User: The target is glutaredoxin from Pseudomonadota.

Target sequence: MKSVEIYTSPLCGFCHAAKRLLKQKGVEFSEVNVLTNPGRKQEMIQRANGGYTVPQIFIGETHVGGCDELYALEQAGKLDPLLAA

Starting antibody Fv: VH: EVQLVESGGGLVQPGGSLRLSCAASGFTISKYDMNWVRQAPGKGLEWVGEIIDEKDGGTTHYAESVKGRFTISRDDSKNSLYLQMNSLKTEDTAVYYCAREDTVRERPGRNYNGFDPWGQGTTVTVSS VL: DIVMTQTPLSLSVTPGQPASISCKSSQQVLDSRGKTFLNWVLQKPGQSPQRLIYEVSKRDSGVPDRFSGSGSGTDFTLKISRVEAEDVGVYYCMQSFAHITFGQGTKLEIK

The predicted pose of the binder on its target:
């Protein structure tokens, strides 16, 4: 299984929704809270090619995007193949 | 028998604060995602916020209409959920329910089967 | 957010007759396992909400079999085969696939 990383902030409803989908599918992920780790926000922006909003989701080396993109992959049946190693 | 009982509602002026309690029995509250849902007089149900089960980090999340003003917490020793409401507005007038999300683990994932149980509700009136 | 739209918003039924409530979601509420996270909630007059049906069609404990849920994709239906006086209340659909959202409610009354 590919590693999954999600950048989040407190009180972020879309971040919660993204994590809910990952948990629903039984996917383990690491979480980077950009409010409590301010230096990690610049890391997110660089990895997301300028994307500055949370969430930002990475599966292996692939930048998925945010919550809407993650759900779109799931609804199209493309999320499971992406997670496969 | 699983049960949720809310308390702490009352009459408060705009700008005031109030803390609601939700006592759980028949299950361990920290093992579930717990939610607050409200219903304004004559209106439908509106999700307010949640606290995630302890093993998943116990984080809190809120509807945009209450973010920054409401805080959810849990006291495992009392098996209780709390809603701290600050800077109250007349639009916050509602019956407030606590509810347990029925999460069933099904390897490798989870099934989210809605809310069961719901509490009996406690009324908050925000008025001059 | 996934918008849940109920029709009708109000329904008046002669006792013993069937009733049908539609719920449409703005997006599919189905995961890749085929599990559909569509639930129905009943709020009787003066009472708190209670779960009626989960996973489209599974009745909660104690729910009479005159209640049935069906649907797929984005279109869901709650049916009561023979309405009784105790069925009066407001019926909400809700999805638990993503960030939880409720329909507007359908008030069921007896003629």
């Amino acid at each position: 299984m590919k590693s999954v990383e999600i950048y989040t902030s407190p009180l972020c409803g879309f971040c919660h929704a993204a994590k809910r989908l990952l948990k629903q599918k039984g996917v383990e992920f690491s979480e980077v809270n950009v409010l409590t780790n301010p230096g990690r926000k610049q890391e997110m922006i660089q990895r997301a090619n300028g994307g500055y909003t949370v969430p930002q989701i990475f599966i292996g080396e692939t930048h998925v995007g945010g919550c809407d993109e993650l759900y779109a992959l799931e609804q199209a049946g493309k999320l499971d193949p992406l997670l496969a190693a | 028998e699983v049960q949720l009982v809310e308390s702490g509602g009352g009459l408060v002026q705009p700008g005031g604060s109030l803390r609601l309690s939700c006592a759980a029995s028949g299950f361990t509250i920290s093992k579930y995602d717990m939610n607050w849902v409200r219903q304004a007089p004559g209106k439908g149900l509106e999700w307010v916020g949640e606290i995630i089960d302890e093993k998943d980090g116990g984080t809190t999340h809120y509807a945009e209409s209450v973010k920054g003003r409401f805080t959810i917490s849990r006291d495992d020793s009392k098996n209780s959920l709390y809603l701290q409401m600050n800077s109250l507005k007349t639009e916050d007038t509602a019956v407030y329910y606590c509810a347990r999300e029925d999460t069933v683990r099904e390897r490798p994932g989870r099934n989210y089967n809605g809310f069961d149980p719901w509490g009996q509700g406690t009324t908050v009136t925000v008025s001059s | 957010d996934i918008v849940m739209t109920q029709t009708p918003l109000s329904l008046s039924v002669t006792p013993g007759q069937p009733a049908s409530i539609s719920c449409k979601s703005s997006q599919q509420v189905l995961d890749s396992r085929g599990k559909t996270f569509l639930n129905w909630v009943l709020q009787k007059p003066g009472q708190s909400p209670q779960r009626l049906i989960y996973e489209v069609s599974k009745r909660d404990s104690g729910v009479p079999d005159r209640f049935s849920g069906s649907g797929s994709g984005t279109d869901f239906t709650l049916k009561i085969s023979r309405v009784e006086a105790e069925d009066v209340g407001v019926y909400y659909c809700m999805q638990s696939f993503a960030h939880i959202t409720f329909g507007q409610g359908t008030k069921l009354e007896i003629k």

Expert: All structures and effects on binding here are computed rather than measured, and reflect how a structure prediction model judges the interface.

User: Numbering each chain sequentially, what does light A98Q do in the first round?

Expert: It is expected to leave affinity about the same, so the start remains the reference. In CDR-L3, Gln98 rests against target Tyr71 as alanine does. Its backbone hydrogen bond to target Arg20 is lost, while heavy His61 gains one to target His16.

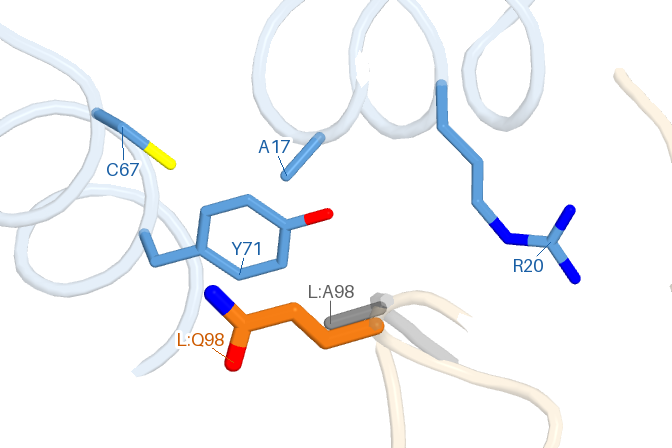
Light A98Q near target Ala17, Arg20, Cys67 and Tyr71, with the old side chain gray, the new one orange and target residues blue. Throughout, dashed lines are the polar contacts of just the one model drawn; only those that persist from model to model count as bonds in the text.

User: What about light S32W?

Expert: This variant is predicted to bind far more weakly. Ser32 in CDR-L1 hydrogen-bonds to target Lys25, Glu74 and Asp80. Tryptophan yields no reliable pose, probably because its large ring cannot fit this polar site.

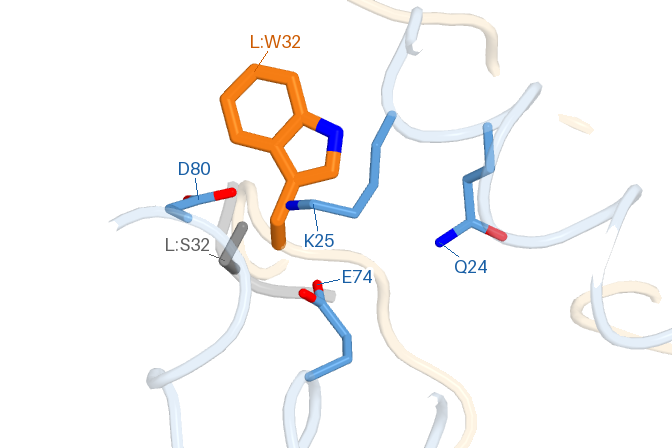
Light S32W overlaid on the reference pose, with target Gln24, Lys25, Glu74 and Asp80.

User: And heavy D56G?

Expert: It is expected to reduce affinity sharply. Asp56 in CDR-H2 lies against target Lys23 and forms a salt bridge with it. Glycine offers neither charge nor side chain, which may explain why the complex becomes uncertain.

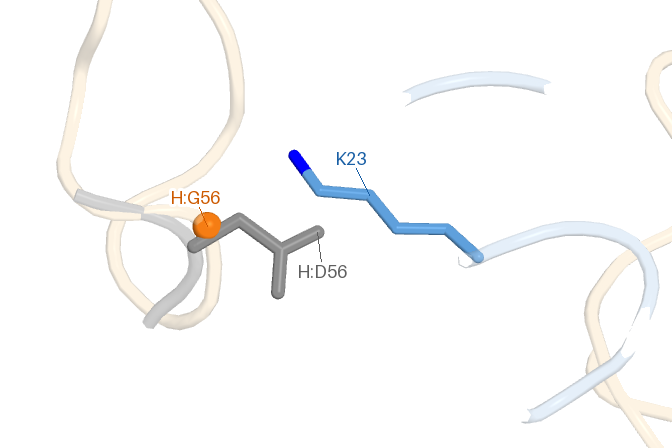
Heavy D56G overlaid on the reference pose, beside target Lys23.

User: How does heavy R110P fare?

Expert: It is predicted to bind much more weakly, with no dependable pose. Arg110 in CDR-H3 leans on target Lys23 and makes a backbone-to-backbone hydrogen bond with target Gln24. Proline lacks the long side chain and the amide hydrogen, so it could disrupt both contacts.

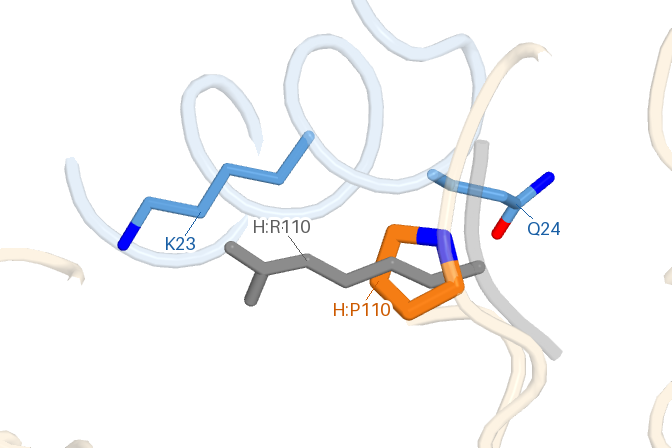
Heavy R110P placed on the reference pose, with target Lys23 and Gln24.

User: What happens with heavy E50S?

Expert: The mutation is expected to reduce affinity. Glu50 in CDR-H2 sits against target His16 and hydrogen-bonds to it. Serine is probably too short to reach, though the variant's placement is too uncertain to tell.

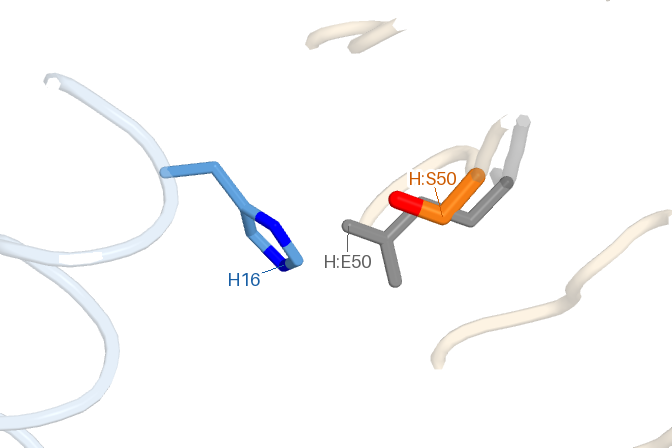
Heavy E50S beside target His16.

User: And light S96E?

Expert: A large drop in affinity is predicted. Ser96 in CDR-L3 hydrogen-bonds to target Arg20 through its backbone. Glutamate might seem a natural partner for arginine, yet no credible pose emerges, perhaps because there is no room for a longer, charged side chain.

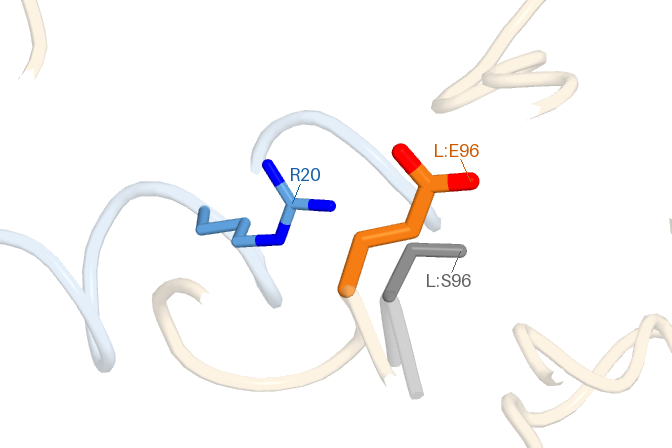
Light S96E placed on the reference pose, beside target Arg20.

User: What does light S32Y do?

Expert: It is predicted to bind far more weakly and cannot be placed reliably. As with tryptophan, an aromatic ring seems unable to reproduce serine's close hydrogen bonds to target Lys25, Glu74 and Asp80, even when it carries a hydroxyl.

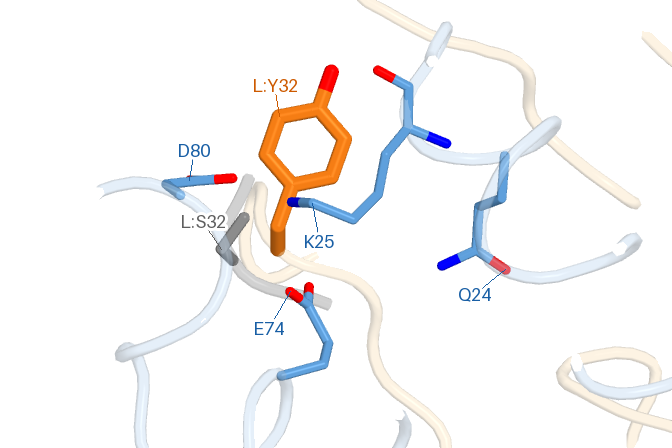
Light S32Y overlaid on the reference pose, with target Gln24, Lys25, Glu74 and Asp80.

User: How about light S96G?

Expert: This is expected to reduce affinity. The backbone hydrogen bond to target Arg20 survives, so the contacts do not explain the loss. Glycine may loosen the loop where glutamate crowds it.

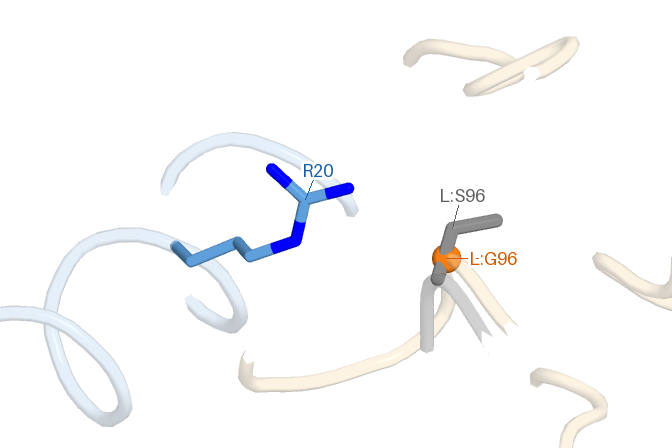
Light S96G beside target Arg20.

User: What comes of heavy G109N?

Expert: It is expected to enhance affinity, and it becomes the reference. Gly109 in CDR-H3 only grazes target Lys23 through Gly26, whereas asparagine's amide hydrogen-bonds to the backbone of target Gln24, near a helix end.

Elsewhere, heavy Asp33 and Asp53 gain salt bridges to target Lys23, and the heavy Arg110 backbone gains a hydrogen bond to target Gln24. These gains apparently outweigh the lost contacts of heavy Ile52, light Gln28 and light Phe97 with target His16, Gln75 and Gln24, respectively.

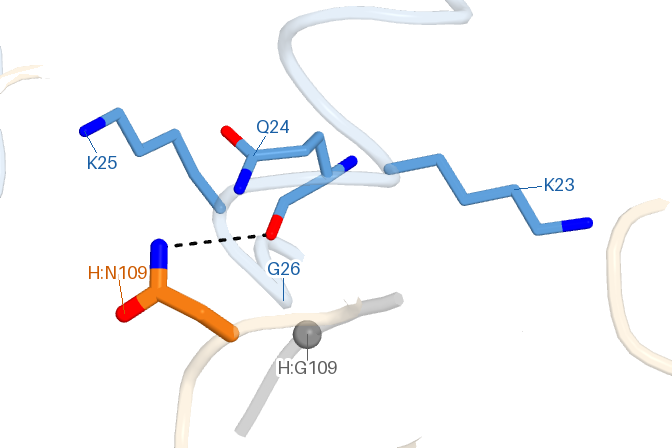
Heavy G109N with target Lys23, Gln24, Lys25 and Gly26.

User: On that reference, what does light D31R do?

Expert: The variant is predicted to bind much more weakly. Asp31 in CDR-L1 hydrogen-bonds to target Gln24 but lies near the similarly charged target Glu74. Reversing the charge could relieve repulsion, yet arginine gives no trustworthy pose, suggesting that the short hydrogen-bonding side chain matters more.

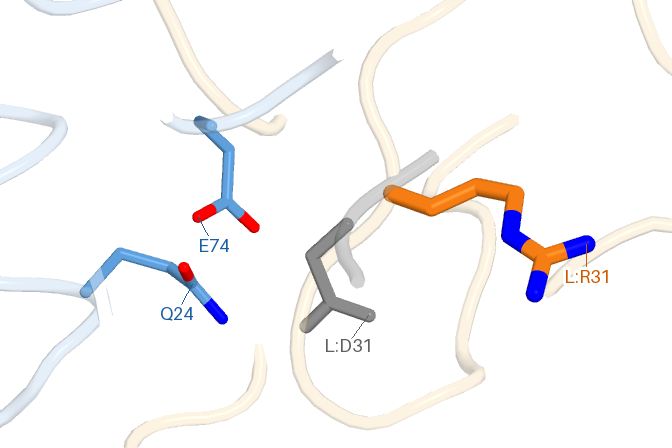
Light D31R superimposed on the reference pose, with target Gln24 and Glu74.

User: And light D31Y?

Expert: It too is expected to reduce affinity greatly, leaving the binding mode unresolved. Tyrosine is neutral, so the problem it shares with arginine is probably bulk or the loss of aspartate's bond to target Gln24.

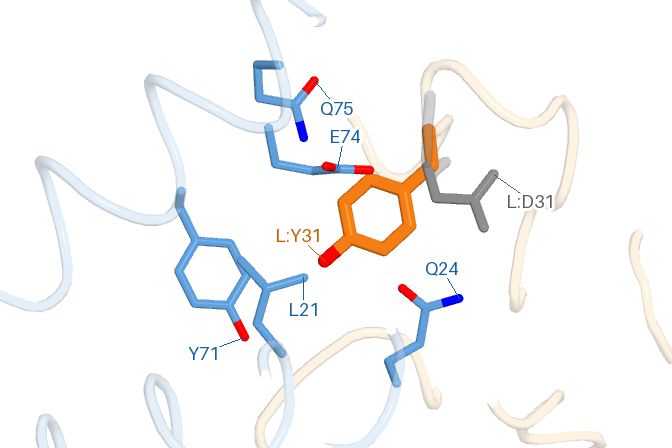
Light D31Y superimposed on the reference pose, with target Leu21, Gln24, Tyr71, Glu74 and Gln75.

User: What is the effect of heavy Y112L?

Expert: Far weaker binding is predicted. Tyr112 in CDR-H3 lies across target Arg20 and Gln24 and hydrogen-bonds to their backbones. Leucine has neither the flat ring nor the hydroxyl, a likely reason that no convincing pose appears.

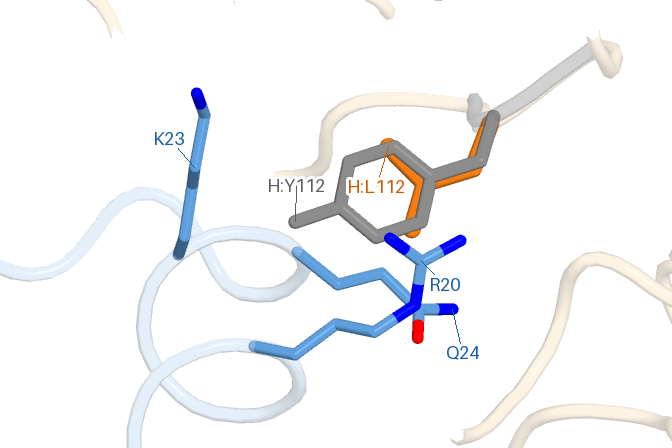
Heavy Y112L with target Arg20, Lys23 and Gln24.

User: How does the round with heavy P108L go?

Expert: Predicted affinity is essentially unchanged, and the reference stays. Both proline and leucine merely brush target Lys25 and Gly26, so this CDR-H3 side chain seems to contribute little.

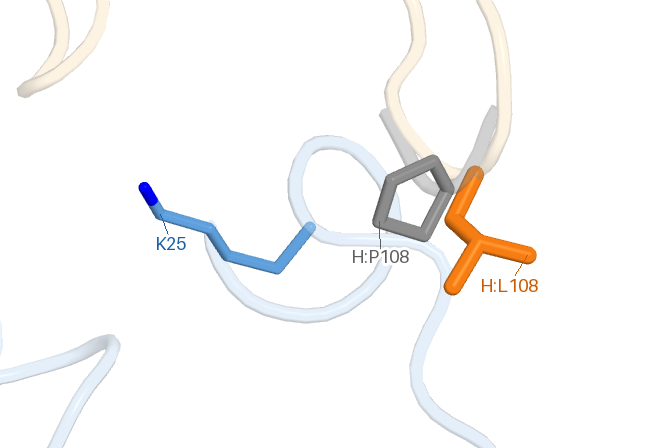
Heavy P108L near target Lys25.

User: What about light H99N?

Expert: This variant is predicted to bind more tightly and becomes the reference. His99 in CDR-L3 hardly reaches target His16 and Arg20. Asparagine hydrogen-bonds to target His16 and the backbones of target Gly13 and Ala17, and also nestles against that alanine. The smaller residue seems to fit the helix more closely.

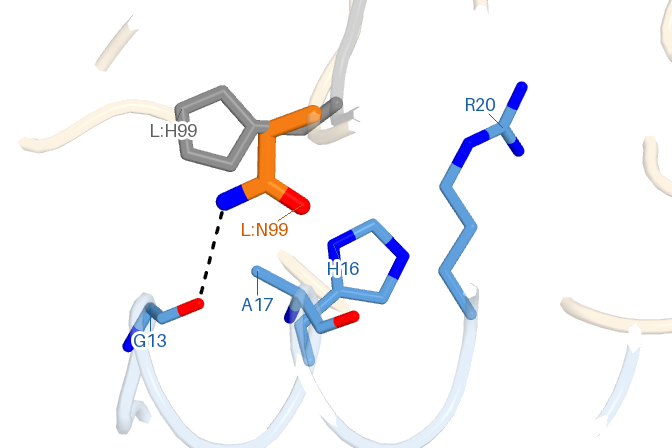
Light H99N with target Gly13, His16, Ala17 and Arg20.

User: And light N99P?

Expert: It is expected to enhance affinity further, and it is carried forward. Asparagine's hydrogen bonds give way to proline's ring pressing against target His16, Ala17 and Arg20. Light Phe97 gains a backbone hydrogen bond to target Arg20, while light Ile100 loses its packing against that arginine and heavy Glu50 its packing against target His16. A snug fit and a stiffer loop may be worth more here than the polar contacts.

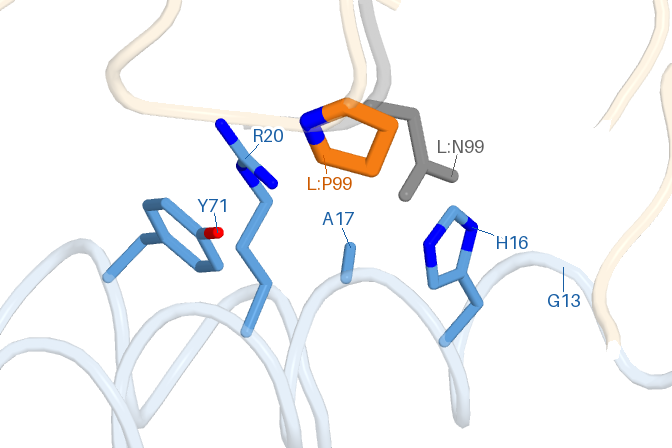
Light N99P with target Gly13, His16, Ala17, Arg20 and Tyr71.

User: What does heavy T59E do?

Expert: It is predicted to bind about as tightly as the reference, so it is not kept. Thr59 in CDR-H2 scarcely meets target Lys19. Glutamate forms a salt bridge with that lysine but also approaches target Glu31, so attraction and repulsion may cancel. Heavy Pro108 also gains a backbone hydrogen bond with target Gly26.

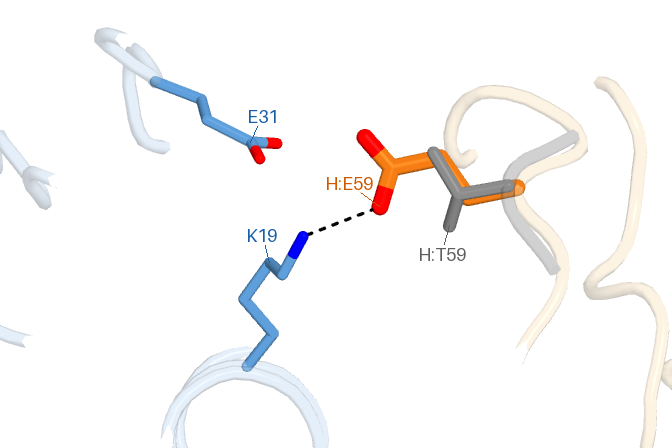
Heavy T59E with target Lys19 and Glu31.

User: Which design ranks highest overall?

Expert: The one carrying heavy G109N + light H99P, which is predicted to bind far more tightly than the start, with a confidently modelled interface.

Its sequence: VH: EVQLVESGGGLVQPGGSLRLSCAASGFTISKYDMNWVRQAPGKGLEWVGEIIDEKDGGTTHYAESVKGRFTISRDDSKNSLYLQMNSLKTEDTAVYYCAREDTVRERPNRNYNGFDPWGQGTTVTVSS VL: DIVMTQTPLSLSVTPGQPASISCKSSQQVLDSRGKTFLNWVLQKPGQSPQRLIYEVSKRDSGVPDRFSGSGSGTDFTLKISRVEAEDVGVYYCMQSFAPITFGQGTKLEIK

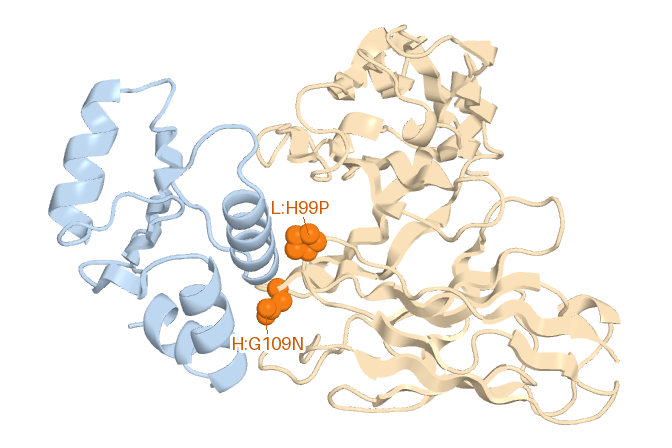
The whole final complex, with the target pale blue, the binder pale orange and side chains that differ from the start as orange spheres.

User: What does this target want from a binder?

Expert: The predictions favor a close grip on the target helix bearing His16, Arg20, Lys23 and Gln24. Acidic side chains suit it: heavy Asp33, Asp53 and Asp56 surround target Lys23, heavy Glu101 pairs with target Arg20, and heavy Glu50 hydrogen-bonds to target His16. Aromatic packing comes from heavy Tyr112 and light Phe37 and Phe97, while the backbones of light Ser96 through Ala98 hold target Arg20.

Short polar residues are favored at light Asp31, Ser32 and Ser96. At light 99, proline ranks above asparagine, and asparagine above histidine. At heavy 109, asparagine ranks above glycine, possibly by shaping the loop, since its own hydrogen bond is not evident in the final complex.

The predictions argue against bulk at light 31 and 32, glutamate or glycine at light 96, proline in place of heavy Arg110, leucine in place of heavy Tyr112, and trimming heavy Glu50 or Asp56. A new salt bridge beside a like charge, as at heavy 59, brings no expected gain.